The target was an HD domain-containing protein from Rhizopus, or possibly one domain of it.

Target sequence: METEDILKEERHETTRIEKIEHDYAQIQRKFHKRNEPGGYDTIQEYWEDFTHVVQLTLHLKTSSSIQILLNLTGDFHDVFDEFNETKKSLDCREYFEAMEFAWKSIIQTHKVDQTDKVRILNVLRDGQDRAAVLSLPSAYSHAIQMLSGE

Starting minibinder sequence: SEESREEIIKRLFQNPEARRKFEEKLRELEEAIENGASEEVIERLQDELEKIVIGFADDPEILDEMFDYIDDIVEENQ

The two are predicted to dock like this:
């Protein structure tokens, strides 16, 4: 691998991360404006933009994806408390399944050191407790087993 | 791979202003290469082109395709 190829790959990855930051900043602004003009009216609108940023994160070539997905997952778990439809009438199964798929992908494709394993397990177990309130008590069970049974 | 430059740019930039900005910076890069600009200048222009893509590309595969396209232009002209 030549020095020029290494620098090119580093530039591309930096740009991928900047794209994620750019798009997520727009999501955060629309979330802060929720129920106002220019903001999100529903969790489905939020999810459509949010899942796009998750997909961008999965395309990262470095382990920066772990820290980014940790932050995104924590914010995702907080979102349900902030929309008017957070009561039990909301069907979130697909959202939690998609987030679990993202974590399984990261765990299978990157080295997860002990510090990151603890952080991932903490956020997923917190998410599982929140999902149980939404009648989804098995959320993240497979990803948790992959990390804790290793 | 058989797609022309015009088709690639049109597909990637549905926003005419984004397309214009990218094409203007691309011409600047091409002129710098033709004029024998330093490696540092060429790398700066490449970075600026990639930053334009950040504001407008929505698909990670399109983003990577734009990286490849810009790299090819530099490599073809050395």
């Amino acid at each position: 691998m030549e020095t020029e190829d290494i620098l090119k790959e580093e530039r591309h990855e930096t740009t991928r991360i900047e794209k994620i930051e750019h798009d997520y900043a727009q999501i955060q602004r629309k979330f802060h404006k929720r129920n106002e003009p220019g903001g999100y009216d529903t969790i489905q609108e939020y999810w459509e933009d949010f899942t796009h940023v998750v997909q961008l994160t999965l395309h990262l070539k470095t382990s920066s994806s772990i820290q980014i997905l940790l932050n995104l997952t924590g914010d995702f778990h907080d979102v349900f408390d902030e929309f008017n439809e957070t009561k039990k009438s909301l069907d979130c199964r697909e959202y939690f399944e998609a987030m679990e798929f993202a974590w399984k992908s990261i765990i299978q494709t990157h080295k997860v050191d002990q510090t990151d394993k603890v952080r991932i397990l903490n956020v997923l177990r917190d998410g599982q407790d929140r999902a149980a309130v939404l009648s989804l008590p098995s959320a993240y069970s497979h990803a948790i087993q992959m990390l804790s049974g290793e | 791979s058989e797609e022309s430059r015009e088709e690639i740019i049109k597909r990637l930039f549905q926003n005419p202003e984004a397309r214009r900005k990218f094409e203007e910076k691309l011409r600047e890069l091409e002129e710098a290469i033709e004029n024998g600009a330093s490696e540092e200048v060429i790398e700066r222009l490449q970075d600026e082109l990639e930053k334009i893509v950040i504001g407008f590309a929505d698909d990670p595969e399109i983003l990577d395709e734009m990286f490849d396209y810009i790299d090819d232009i530099v490599e073809e002209n050395q």

All structures and binding outcomes here were predicted by computation, not measured.

The first step was Q46H+L63I+D71E. The binder's Q46, in helix 3, grazed target R11. In helix 4, L63 rested on target K19, while D71 lay against target K8, formed a salt bridge with R11 and hydrogen-bonded to H12. When the variant was assessed, the predicted verdict was detrimental. It had no reliable placement on the target, so the responsible swap could not be identified, and the starting sequence remained the working design.

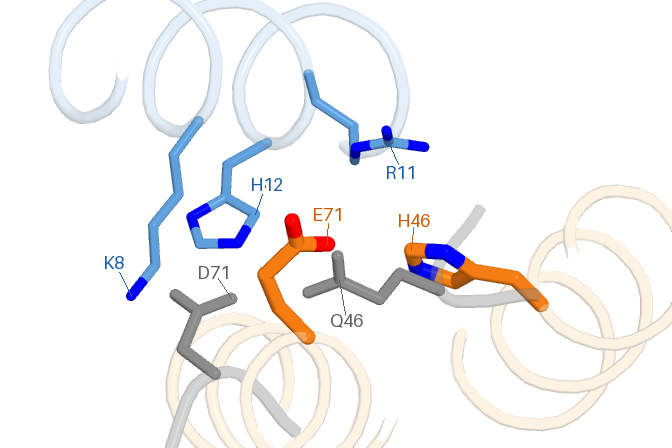
D71E and Q46H near target K8, R11 and H12, with old side chains in gray, new ones in orange and target residues in blue. In every panel, a dashed line is a polar contact in that particular model; the text goes by what most predictions agree on, which may be fewer bonds.

Next came Q46I+I54V. Binder I54, in helix 3, lay across target T15, E18 and K19 and made a backbone hydrogen bond to K19, while Q46 had only its light contact with R11. The change was predicted to be about neutral for binding and was not kept. V54 retained the K19 contacts but lost the others, and I46 settled against R11. Binder E43 gained a salt bridge to R11, while binder D58 lost a backbone hydrogen bond to target H52. These gains and losses may have cancelled.

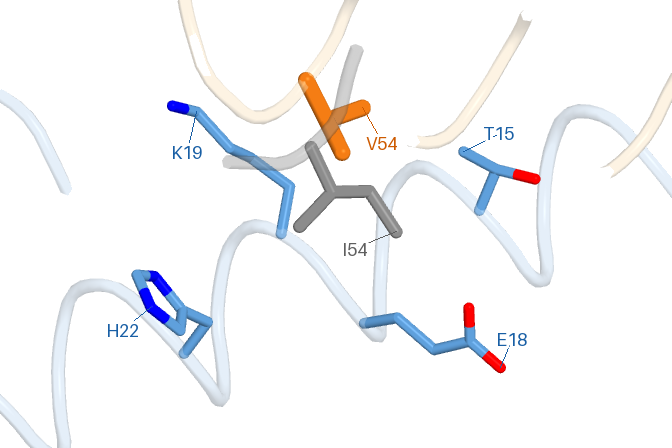
I54V beside target T15, E18, K19 and H22.

I54H+D64N altered the same isoleucine along with binder D64, which formed a salt bridge from helix 4 to target R16. Applied to the working design, the pair strongly disfavored predicted binding. No dependable complex emerged. A polar ring may have fitted poorly in the isoleucine's place, and asparagine lacked the charge to pair with R16, but the two effects were not separated.

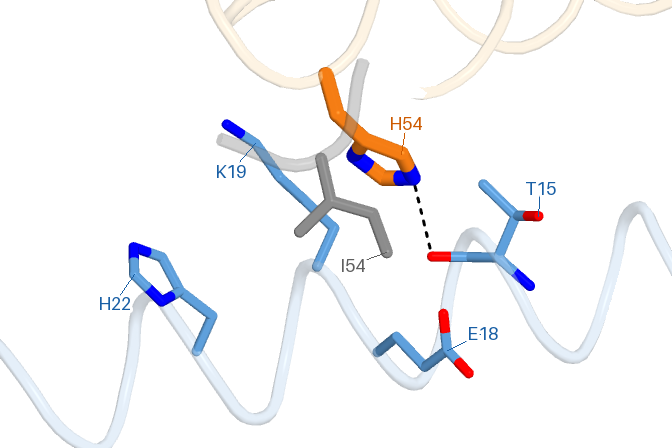
I54H with target T15, E18, K19 and H22.

F67L replaced a helix 4 phenylalanine that leaned on target H12 and T15. Of the two sequences, the better predicted binder was the variant, which became the working design. L67 touched the same residues, so the contacts alone did not explain the gain. A smaller, nonaromatic side chain may simply have fitted more comfortably against the target helix.

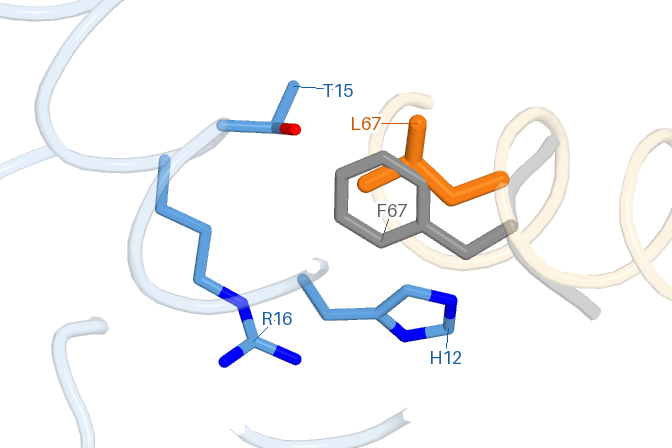
F67L next to target H12, T15 and R16.

D64L exchanged the binder aspartate that now both paired with target R16 and hydrogen-bonded to target H59. It was a predicted loss for binding and was dropped. The binder took up a different position, with L64 against target H59 and K61. Leucine could make neither polar interaction, which suggested that the aspartate had helped hold the binder in place.

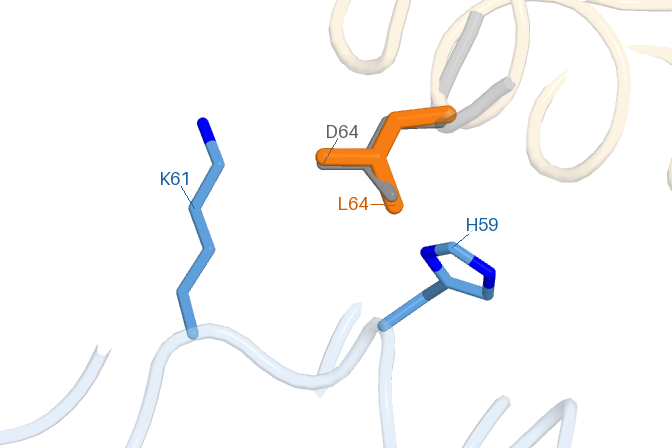
D64L near target H59 and K61, with the old binder superimposed on the new pose.

E50S+D58F removed two acids from the binder. E50, in helix 3, had a salt bridge to target R11, and D58, in the following loop, had a backbone hydrogen bond to target H52. After these swaps, the binder was expected to bind far more loosely. Its position became uncertain. Serine could not replace the salt bridge and phenylalanine may have crowded the loop, so either could have been the cause.

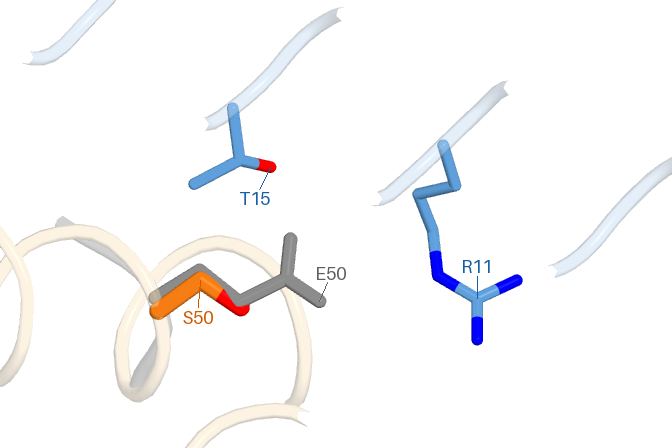
E50S near target R11 and T15, with the variant superimposed on the earlier design's pose.

The next step was I54N+G55Q+A57E. Binder I54 by now covered target H22 as well as T15, E18 and K19. G55 skimmed H22, and the loop residue A57 made a backbone hydrogen bond to K19. The computed verdict on this variant was unfavorable, and it was set aside. N54 still touched K19 and hydrogen-bonded to the T15 backbone, Q55 found no lasting partner, and E57 kept the backbone bond. Binder L63 lost contact with target R16 and K19, and D58 traded its hydrogen bond to H52 for simple contact. The new polar bond apparently did not make up for the reduced packing.

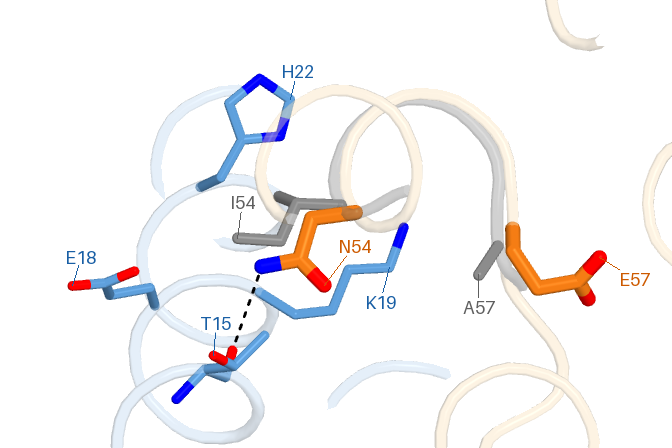
I54N and A57E with target T15, E18, K19 and H22.

F13I+L63M combined a swap in a binder loop, where F13 had no persistent target contact, with one at L63, which lay on target R16 and K19. The change was predicted to help binding and was carried forward. I13 also stayed clear of the target, whereas M63 kept both contacts and added T15. Long, flexible methionine could plausibly follow the hydrocarbon stems of arginine and lysine and still reach the threonine. That made it the likelier contributor, although it was not tested alone.

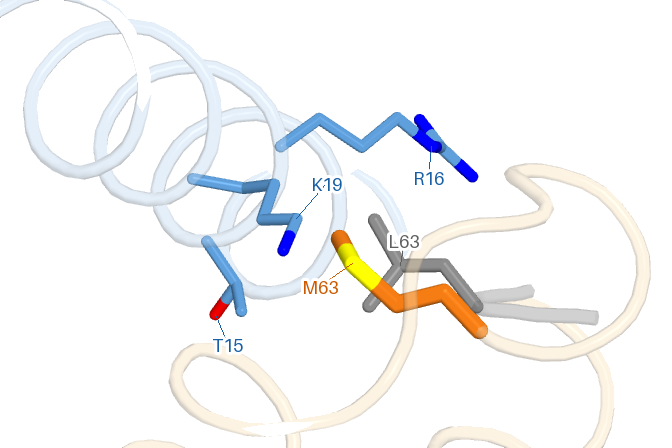
L63M among target T15, R16 and K19.

D47W+P60H+E61S involved binder D47, which had a salt bridge from helix 3 to target R11, and two residues at the start of helix 4. P60 sat against target L56 and H59, and E61 brushed H59. In the working design, these swaps weighed heavily against predicted binding. The variant could not be placed with confidence. Losing a charge pair or replacing the compact proline might each have been enough, since proline both offered a nonpolar surface and suited the beginning of a helix.

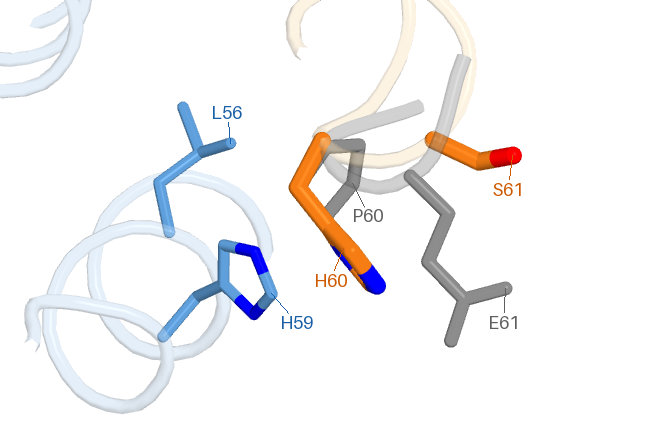
P60H and E61S beside target L56 and H59.

I54Y+D64G returned to the binder isoleucine spanning target T15, E18, K19 and H22, and to the aspartate engaging R16 and H59. Between this variant and the working design, the prediction preferred the working design by a wide margin. No trustworthy arrangement was found. Tyrosine may have been too bulky, while glycine removed the polar contacts and could have loosened helix 4.

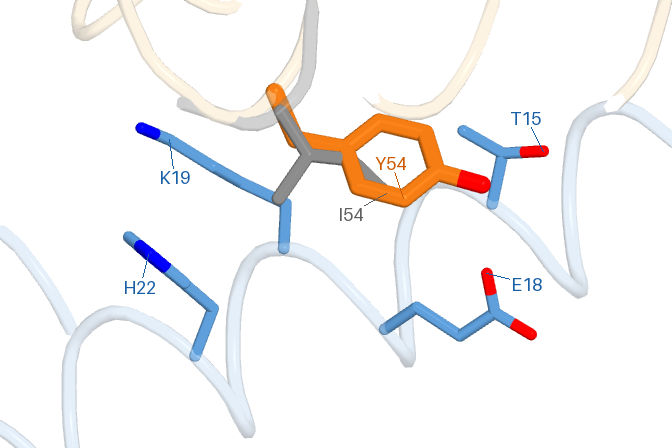
I54Y with target T15, E18, K19 and H22, the variant superimposed on the earlier design's pose.

I54D then changed that same binder isoleucine, centered on target K19, by itself. It was a large predicted loss for binding. The complex was no longer well defined, and this time a single swap was responsible. Despite the nearby lysine, the site seemed to need nonpolar cover for the threonine and the stems of the charged side chains. Aspartate would have been costly to bury and may also have been repelled by target E18.

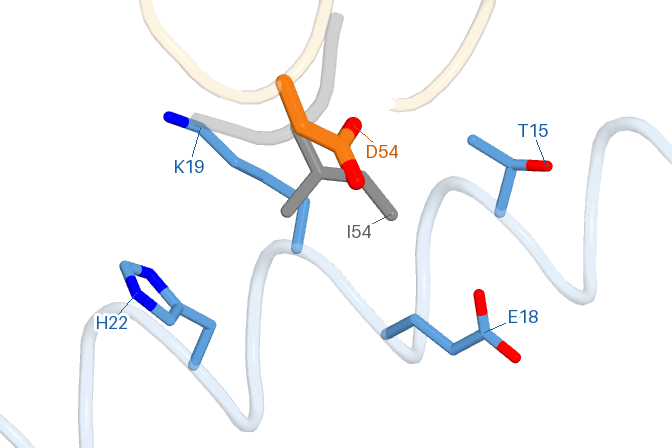
I54D alongside target T15, E18, K19 and H22.

P60D+E61A+D71N altered both ends of the binder's contact along helix 4. P60 rested on target L56 and H59, E61 only just reached H59, and D71 touched target K8 and H12, with a hydrogen bond to the latter. With these swaps, much weaker binding was expected. Again there was no convincing placement. A charge facing L56 and the loss of an acid near K8 were both plausible causes.

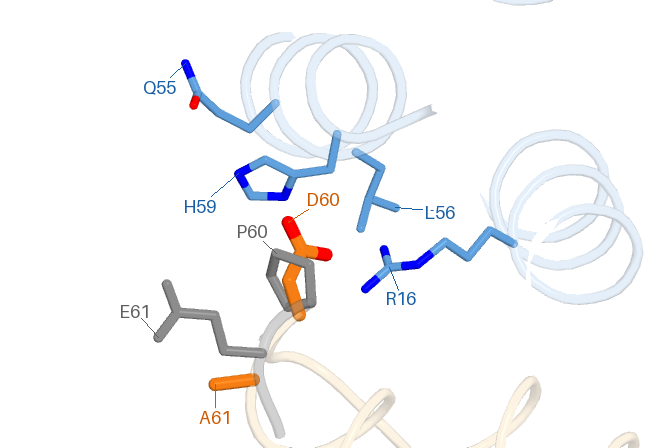
P60D and E61A near target R16, Q55, L56 and H59.

G55L+F56Y+A57V changed the end of binder helix 3 and the start of the loop. G55 hardly reached target H22, F56 had no regular target contact, and A57 hydrogen-bonded through its backbone to target K19. The predicted verdict was beneficial, and all three swaps joined the working design. L55 now lay against H22, Y56 remained off the interface, and V57 preserved the backbone bond. Leucine probably supplied a surface for the histidine ring that glycine could not, and it may have steadied the helix, though its share of the gain was not isolated.

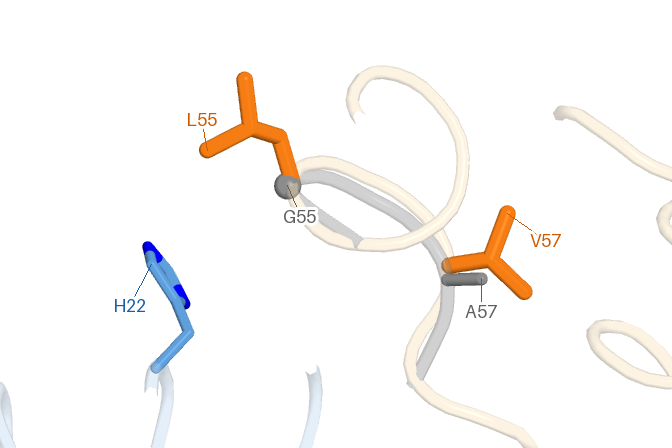
A57V and G55L with target H22.

E43D+D58Q altered two binder acids. E43, in helix 3, paired with target R11. D58 paired with target K19 and kept its backbone bond to H52, despite lying near the like-charged target D23. The change was predicted to hurt binding badly. The binder adopted another orientation, in which D43 hydrogen-bonded to target H22 and Q58 had no stable contact. Shortening one acid and neutralizing the other may have undone charge pairs that positioned the binder, outweighing any relief from D23.

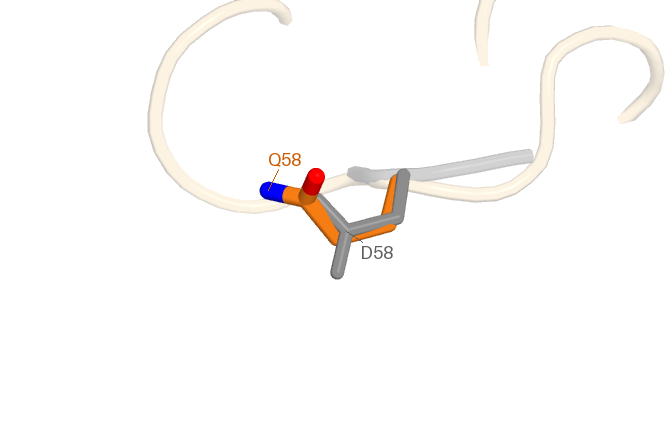
D58Q, with the old binder superimposed on the new pose and no target residue near enough to be drawn.

I54L+L55F kept both positions hydrophobic. Binder I54 was then touching target T15, K19 and H22, and L55 was touching H22. Applied to the working design, the pair was strongly unfavorable for predicted binding. L54 lost T15 and picked up E18, while F55 stayed on H22. Binder D71 gained a salt bridge to target R11, but Q46 and D47 lost their contacts with it, and D58 lost its bond to H52. Altered branching at 54 or extra bulk at 55 may have nudged helix 3, suggesting that shape mattered as well as hydrophobicity.

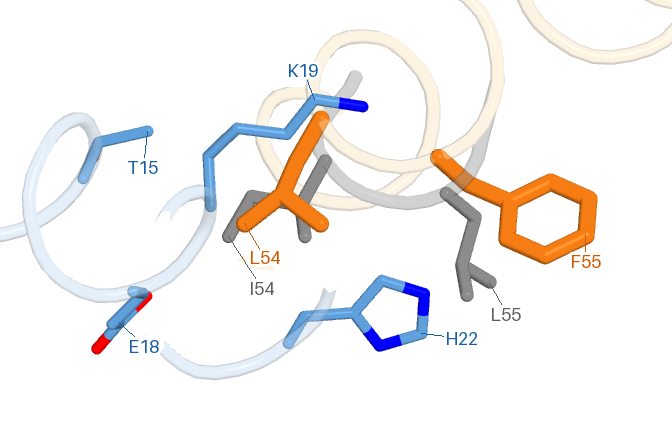
I54L and L55F against target T15, E18, K19 and H22.

Q46I+M66L revisited binder Q46, now resting on target R11, together with M66, a helix 4 residue without consistent target contact. The variant was the better predicted binder of the two and became the working design. I46 only grazed R11, L66 stayed off the target, and binder E75 came near the like-charged target E4. These contacts did not account for the gain. Q46I had earlier been part of a neutral pair, and an effect within the binder itself was possible.

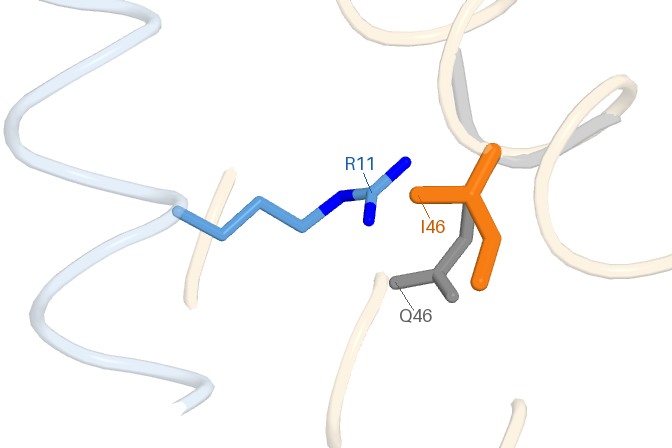
Q46I near target R11.

I54H+D64H put histidines in place of the binder isoleucine covering target T15, E18, K19 and H22 and the aspartate interacting with R16 and H59. It amounted to a severe loss in predicted binding. The binder had no credible placement, as with the earlier I54H variant. Either a poorly fitting ring at 54 or the missing negative charge at 64 could have explained it.

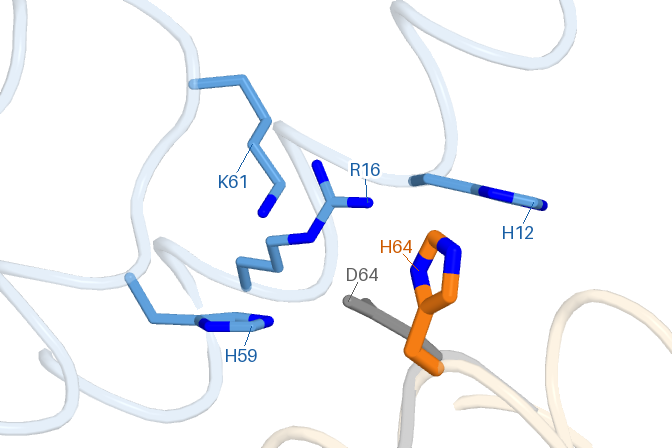
D64H near target H12, R16, H59 and K61, with the variant superimposed on the earlier design's pose.

The best design overall therefore carried F13I+Q46I+G55L+F56Y+A57V+L63M+M66L+F67L. It was predicted to bind far better than the starting sequence, with a confidently modelled interface.

Final sequence: SEESREEIIKRLIQNPEARRKFEEKLRELEEAIENGASEEVIERLIDELEKIVILYVDDPEIMDELLDYIDDIVEENQ

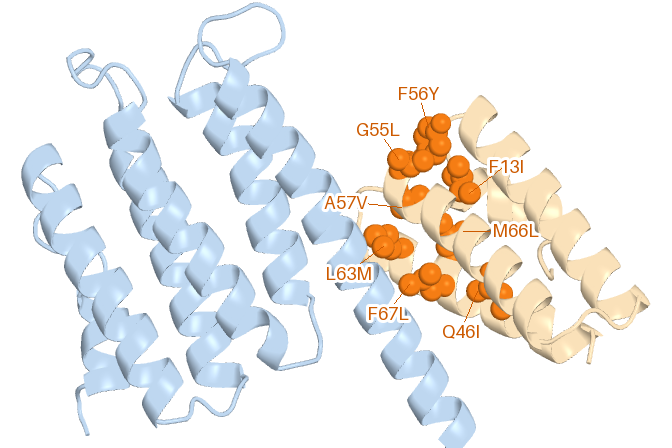
The whole final complex, with the target in pale blue, the binder in pale orange and side chains that differ from the start as orange spheres.

Taken together, the predictions favored a binder that laid well-fitted nonpolar side chains along the target helix from H12 to H22. Binder I54 was central, covering target T15, E18, K19 and H22. Valine appeared tolerable there, hinting at a preference for branching close to the backbone, whereas every variant with leucine or a polar, charged or aromatic residue fared worse. Leucine was favored over phenylalanine at binder 67, against target H12 and T15. With less certainty, because they changed alongside other residues, the predictions favored M63 against target T15 and K19, L55 near H22, and keeping P60 against L56 and H59.

Around this packing, the favored design met the target's basic residues with acids. Binder D47 and E50 paired with target R11, D58 with K19, D64 with R16, and E75 with K8, while D71 hydrogen-bonded to H12. Only D64 among these was changed alone. Backbone hydrogen bonds from binder 54 and 57 to target K19, and from 58 to H52, completed the interface. The predictions argued against removing these acids, replacing the proline, or putting a charge or a ring at position 54.